Scientist: The target is an adenylyltransferase from Eubacteriales, or possibly one domain of it, and the binder is a 67-residue minibinder.

Target: MRNTQEMMDLILNIAKEDARIRAVYLSGSRVDPDATQDKYSDFDIVYIVNEIQSFTKDDHWLDQFGDRLIMQKSVDWYSHQYDYNSNEDFIYLMQFLDGNRIDLTLVDIENVKRRINDKEPRIILLDKDGIDGLHNIEVKDYYYIQKPSKEEFRDCCNEFWWLNTNIAKGLCREELMYVKFFMEHYQMDMFLKMLNWKIGIEYDFSVSTGKCYKYFKRYLSDSDMDRFTNLFPNGEYKEIWDKLLKICEFFHELAITVSTHFNFEYSKEEAENVIEYLKRMQMMA

Starting binder: RFKFLKPRIRRALEKGELDEMVERLAELYRDGIIDFWDFKEAYDYIKRRTDDPDVKRALKRVYREIR

The predicted pose of the binder on its target:
């Protein structure tokens, strides 16, 4: 497995030896002081280039980065094809046989203003042209958990409790995939939002739980983390009913905590009535 | 594949076309081109990058309509 320095040297040397590549910067977890740094950390690289089409028309030049296990490239989502005459950003996600991963974005120099005005953290590794405005960006609080508004809290609660009506009926009808879709996507999204706000309260909104909440374990107690991991049912209806009641109880407790902290209105009676409705529907199933 | 959507979102922001991008996200999800979590990542990304109340209302409406 090539180490971090070997990978960085490779990425930079390729850019130094190609006159079309005008600047290079690093982004992603490797520039985030709060992100995990380990052997799984990707290399999120931007090449600012002339003649972007000369790169995108043929993948052979990518072989310089190493032996690939698998790659994904930019596509046109509607045509399932990319317009290779375009000068828009082009992305290669490359997993290598040695376990390294490079997420490479080509940005045509004609479009560099989008990157100059970007607020995401970056470290400039190479700039052959002294591109005006292309600077390091340090993010201190950019990814921090945001405080809810009263309206955001209300809407999150209303959606979470409402979705139980769809889920309970789906369970009674034995519509397994409908139930799992609603629980795993729409209801889980509301639950994760509330749990994230509870974490925000505990840390004075001065932390990030990361993309897709990947840092929950850092901030949840062992007990809360165990309770959270126990929310994921298998495909058995009895287990799905059990986990549904458990996520509702957990959400209720979280909503009380968040509402008390911000002095928001929260209907404990409505929540408890919906839980009782679920128990009645469960008995009839 | 949220990473592949980011360039389109950045372009829409630059051109003042985020409302059109919001409608496109719903279309991509409905057509099965992206999954729910790709939609949600794009949704959150747009929400963080605008204070335009029309775009925020469109985001809220589109989220409700996809379920």

What is the site like?

Colleague: It spans helices, strands and loops, with a hydrophobic patch around target W77 and I91, an acidic loop at D118 and E120, and a helical face bearing H185, Y186 and D189. Residues numbered above 67 always belong to the target. All the structures and binding outcomes here come from computation, not measurement.

Scientist: In the first round, do K3A and K6R push the binder's predicted affinity up or down?

Colleague: Sharply down. Binder K3 forms salt bridges with target D44 and D103, and K6 with E120. The variant has no reliable placement. Alanine drops a charge while arginine keeps one, so I suspect K3A, though neither is tested alone.

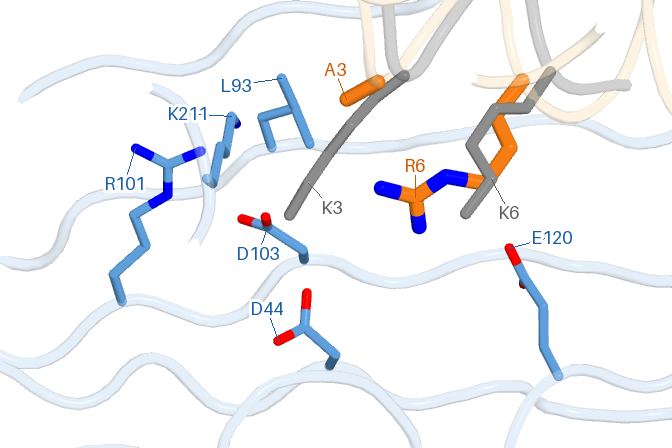
K3A and K6R near target D44, D103 and E120, with old side chains gray, new ones orange and target residues blue. Each close-up shows one of several predicted models, with close polar atoms joined by dashes; some don't hold up in repeat predictions, and the text doesn't count them.

Scientist: If the current lead, still the starting design, acquires L5Y, R11Y and Y45N, which way does modelled binding move?

Colleague: Far downward. Binder L5 rests against W77, R11 pairs with E88, and Y45 only grazes E120. The new arrangement is uncertain; added bulk beside W77 or the missing positive charge could be responsible.

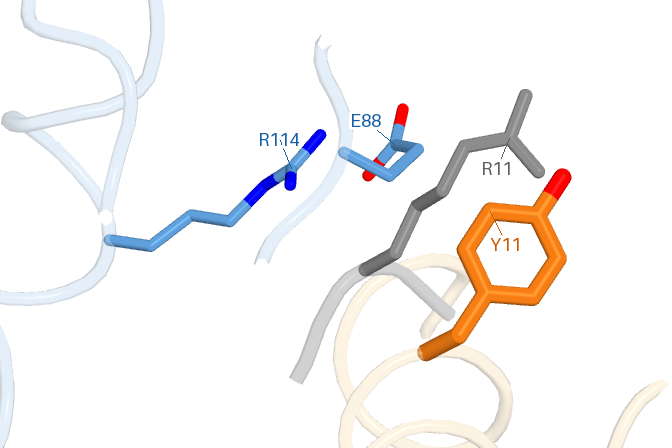
R11Y near target E88 and R114, with the variant overlaid on the earlier pose.

Scientist: Does P7A make the predicted association less stable?

Colleague: Yes, much less. The proline ring in the binder's first helix sits against D89 and I91, and the alanine variant finds no dependable fit. The ring probably supplies both contact surface and backbone rigidity.

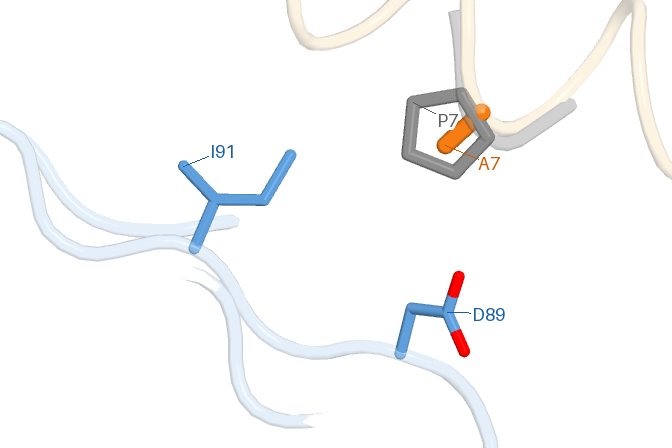
P7A beside target D89 and I91.

Scientist: Suppose F4N and I33W go in. What happens to computed binding?

Colleague: It weakens greatly, leaving the binder's position unresolved. Binder F4 nestles among Q72, K73, S74, W77, I91 and L93, and I33 also touches W77. A small polar asparagine seems ill suited to that pocket, though the bulky tryptophan may contribute.

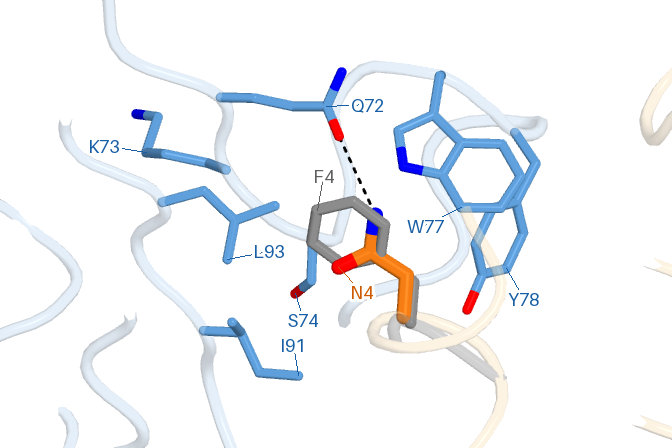
F4N among target Q72, K73, S74, W77, Y78, I91 and L93.

Scientist: Is a variant with E27W, F36S and E41W predicted to out-bind the current lead?

Colleague: No, it falls far short and has no credible docking. Binder E27 hydrogen-bonds to Y78, F36 lies across H185, Y186 and D189, and E41 pairs with K211. Two acids and an aromatic ring go together, so the blame can't be divided.

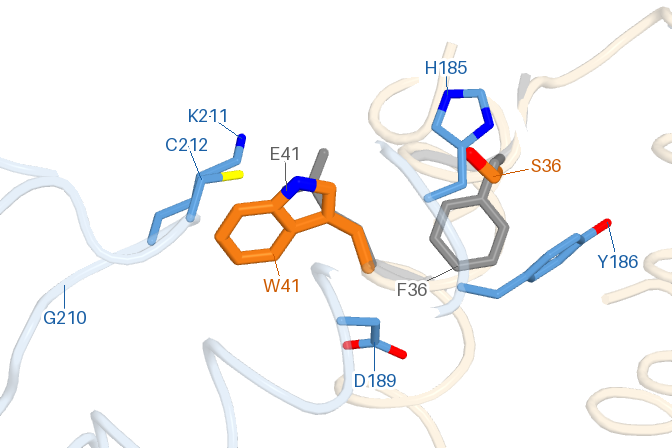
F36S and E41W near target H185, Y186, D189 and K211, with the variant overlaid on the earlier pose.

Scientist: Does the R10A variant retain less predicted affinity?

Colleague: Yes, less. Binder R10 bridges to D118 and E120, although it lies against the like-charged R115. The variant can't be placed with confidence, which suggests that reaching the acidic loop outweighs that repulsion.

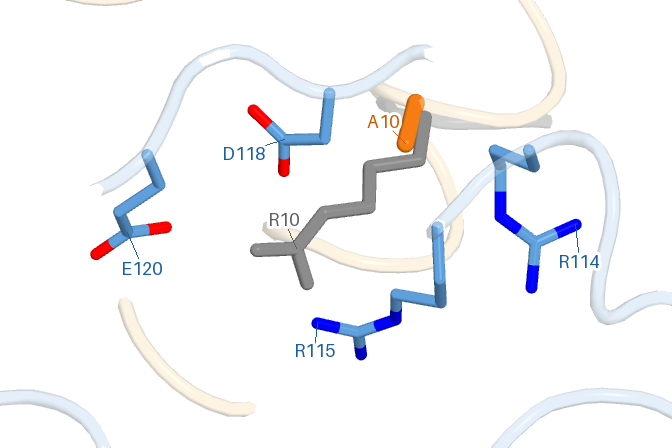
R10A near target R115, D118 and E120.

Scientist: What's your view of E27Q with K40L: modelled affinity up or down?

Colleague: Well down, with no trustworthy arrangement. Glutamine might preserve binder E27's hydrogen bond to Y78, but leucine cannot reproduce K40's salt bridge to D189. That makes K40L the likelier cause.

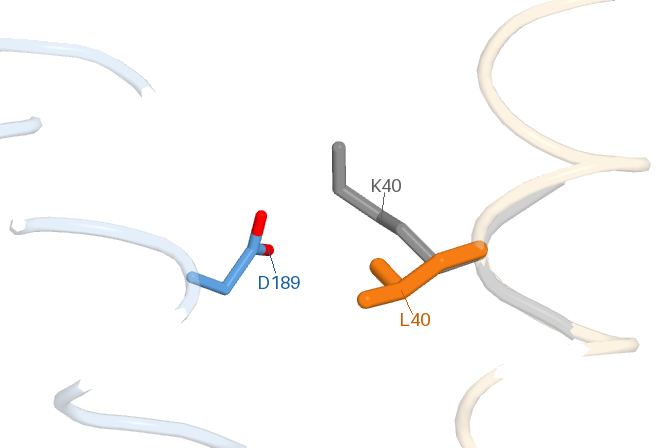
K40L beside target D189, with the variant overlaid on the earlier pose.

Scientist: Imagine the current lead acquiring R8V and F36Y. Where does predicted binding go?

Colleague: Upward, and this becomes the current lead. Binder R8 leans on W77, whereas V8 meets Y78. Y36 keeps the ring's contacts and adds a hydrogen bond to D189. Binder F4 and L5 also gain backbone hydrogen bonds to Y78, while L28 loses touch with it. Either replacement could account for the gain.

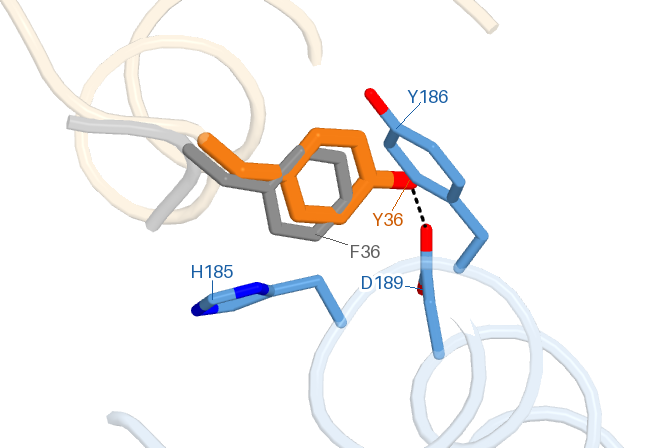
F36Y against target H185, Y186 and D189.

Scientist: Do R1K, Y36W and R67D destabilize the modelled complex?

Colleague: Yes, it becomes less stable. Binder position 1 still touches W77, but W36 lacks the hydrogen bond to D189, and D67 turns a salt bridge with E159 into a meeting of like charges. Both plausibly hurt, and some contact with Y78 and H185 also goes.

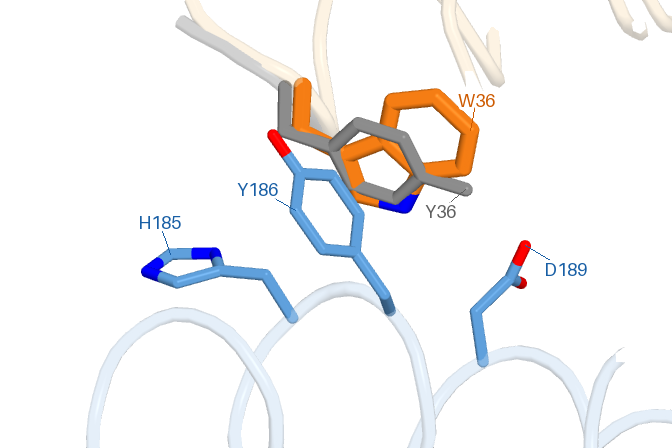
Y36W against target H185, Y186 and D189.

Scientist: Suppose I33K is introduced. What does the prediction say?

Colleague: Binding weakens. In a binder loop, I33 touches W77 and Q81; the lysine moves over to Y78. Meanwhile F4's side chain and L5's backbone lose their hold on Y78, so the lysine may disturb that region in this design.

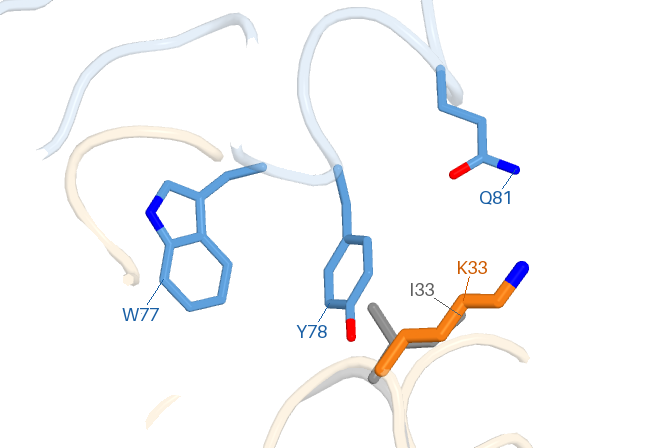
I33K near target W77, Y78 and Q81.

Scientist: Can R11K, E41Y and K47E together beat the current lead in the prediction?

Colleague: No, they fall short. Binder K11 keeps the salt bridge to E88, but Y41 trades the one with K211 for contact with C212, and E47 faces its former partner E152 with the same charge. Those broken pairs may explain it, along with F4 and L5 leaving Y78.

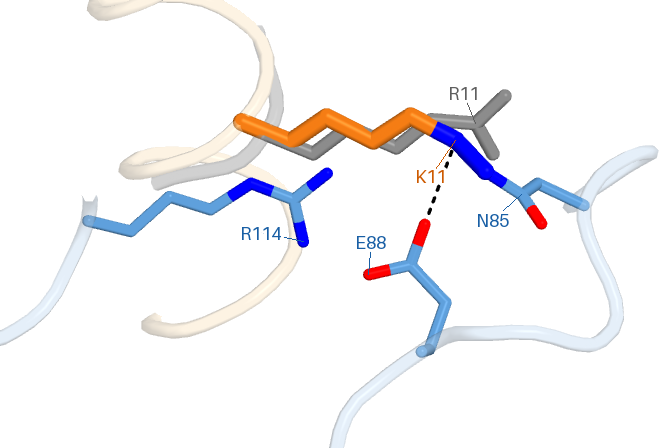
R11K near target N85, E88 and R114.

Scientist: Does the variant with L28D and Y29Q retain less computed affinity?

Colleague: Yes, far less, and its placement is unclear. In the binder's second helix, L28 contacts Y82 and Y29 hydrogen-bonds to Y186. Swapping a hydrophobic and an aromatic side chain for polar ones may harm the interface or the binder's own fold.

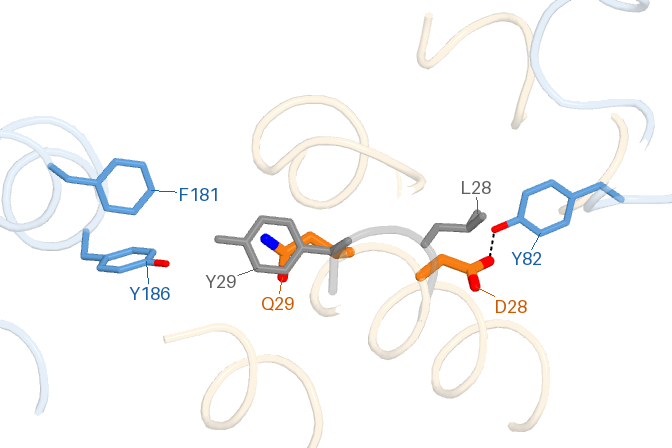
L28D and Y29Q near target Y82, F181 and Y186.

Scientist: Would you expect E14N and R49Y to raise or lower affinity?

Colleague: The prediction goes down. Binder N14 still touches R114 but loses the salt bridge. Y49 gives up arginine's links to E120 and Y142 for hydrogen bonds to D118 and the K119 backbone. The new bonds apparently don't compensate, but the two effects can't be separated.

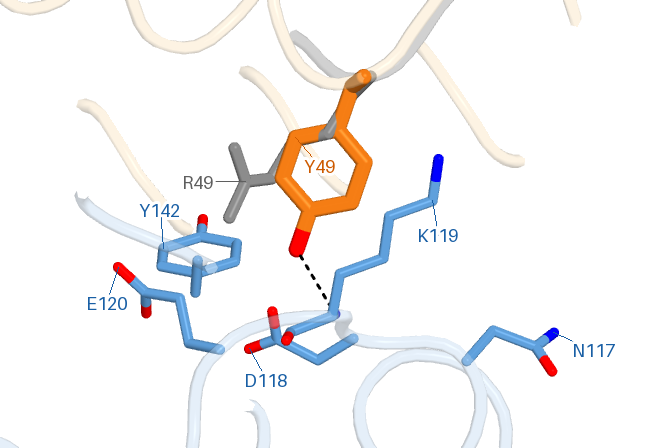
R49Y near target D118, K119, E120 and Y142.

Scientist: And if the current lead acquires only R49N, which way does modelled binding move?

Colleague: Upward, so it is carried forward. Asparagine keeps the hydrogen bond to Y142 without the E120 salt bridge, which therefore seems dispensable here. Binder L5 also loses its bond to Y78, and Y63 its contact with M190. The contacts don't explain the gain.

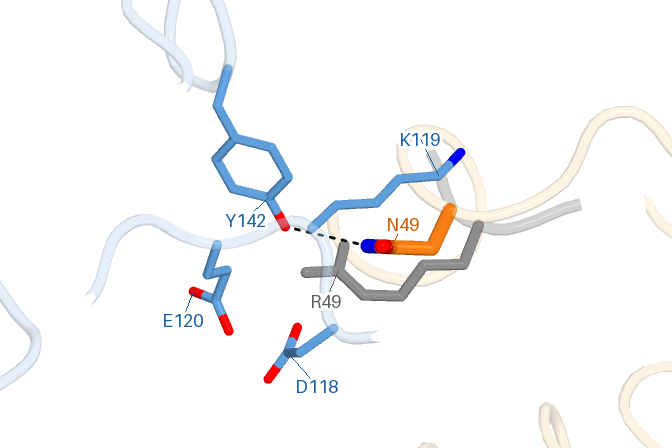
R49N near target E120 and Y142.

Scientist: Do E14I, Y45F and R67M make the computed association less stable?

Colleague: Yes, considerably. Binder I14 cannot pair with R114, and M67 abandons E159 and Y186, only brushing M190. Position 45 stays marginal. Binder Y36 and W37 also lose contact with H185, and W37 with D189, so lost charge pairs may combine with a looser third helix.

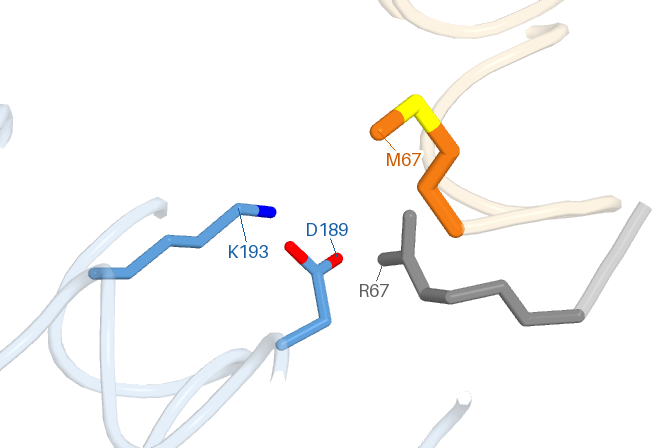
R67M near target D189 and K193, with the old binder overlaid on the new pose.

Scientist: Suppose R1P, I33K and A58T go in together. What happens to predicted binding?

Colleague: It improves, and all three join the current lead. Binder P1 keeps the contact with W77, K33 touches Q81 but not W77, and position 58 stays away from the target. I33K alone hurts the earlier design, so its effect may depend on context, or the other replacements may outweigh it. The contacts don't settle which.

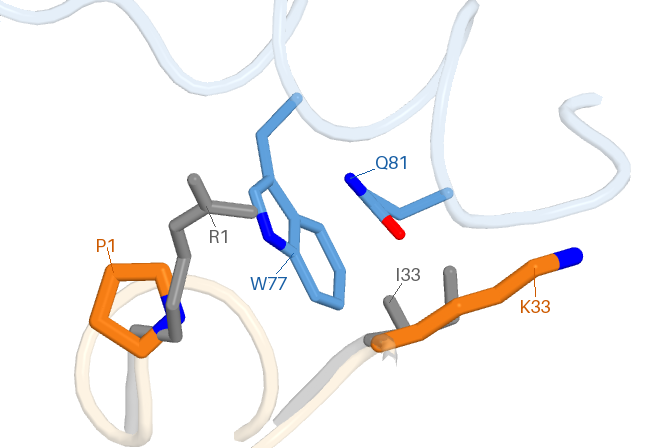
I33K and R1P near target W77 and Q81.

Scientist: Is the variant with A42G and K47Q expected to out-bind the current lead?

Colleague: No, it falls well short. Binder Q47 loses the salt bridge to E152. Position 42 makes no lasting target contact, but glycine may loosen its helix. Contacts also slip at R114, W77 and D189, despite new ones at Y82 and M190.

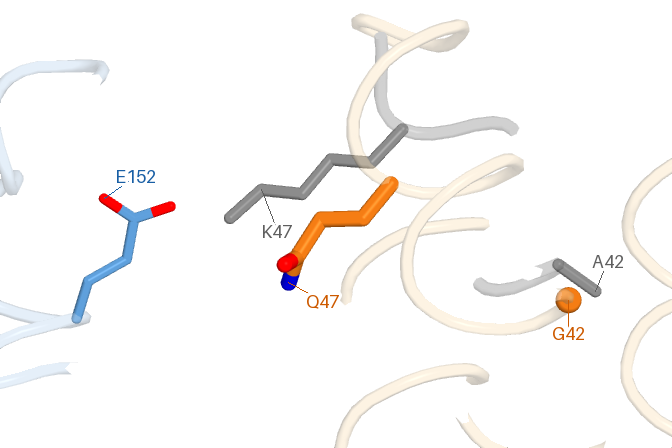
K47Q and A42G, with target E152.

Scientist: Which design comes out best overall?

Colleague: The one carrying R1P, R8V, I33K, F36Y, R49N and A58T. Its predicted binding is far better than the starting design's, and its modelled interface is confident.

Final binder: PFKFLKPVIRRALEKGELDEMVERLAELYRDGKIDYWDFKEAYDYIKRNTDDPDVKRTLKRVYREIR

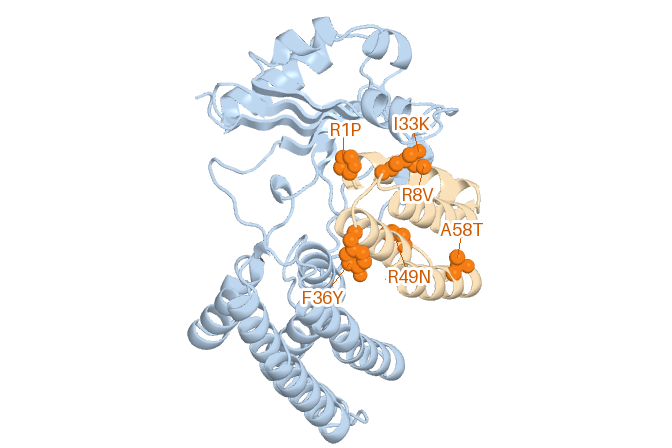
The final complex, with the target pale blue, the binder pale orange and side chains that differ from the start as orange spheres.

Scientist: So what does this target want from a binder?

Colleague: The predictions favor a first helix with an aromatic ring at binder position 4 beside W77, I91 and L93, proline at 7, and arginine at 10 reaching D118 and E120. Tyrosine at 36 appears to suit D189, valine at 8 meets Y78, and asparagine beats arginine at 49.

They also favor keeping complementary charges: positive at binder positions 3, 40, 47 and 67, facing target D44 and D103, D189, E152 and E159 respectively, and negative at 14 and 41, facing R114 and K211. Avoid removing or reversing those charges, putting alanine at 7 or 10, or making 4 and 28 polar. The evidence is firmest at 7, 10 and 49, where single replacements give a direct comparison; the rest is largely inferred from combinations.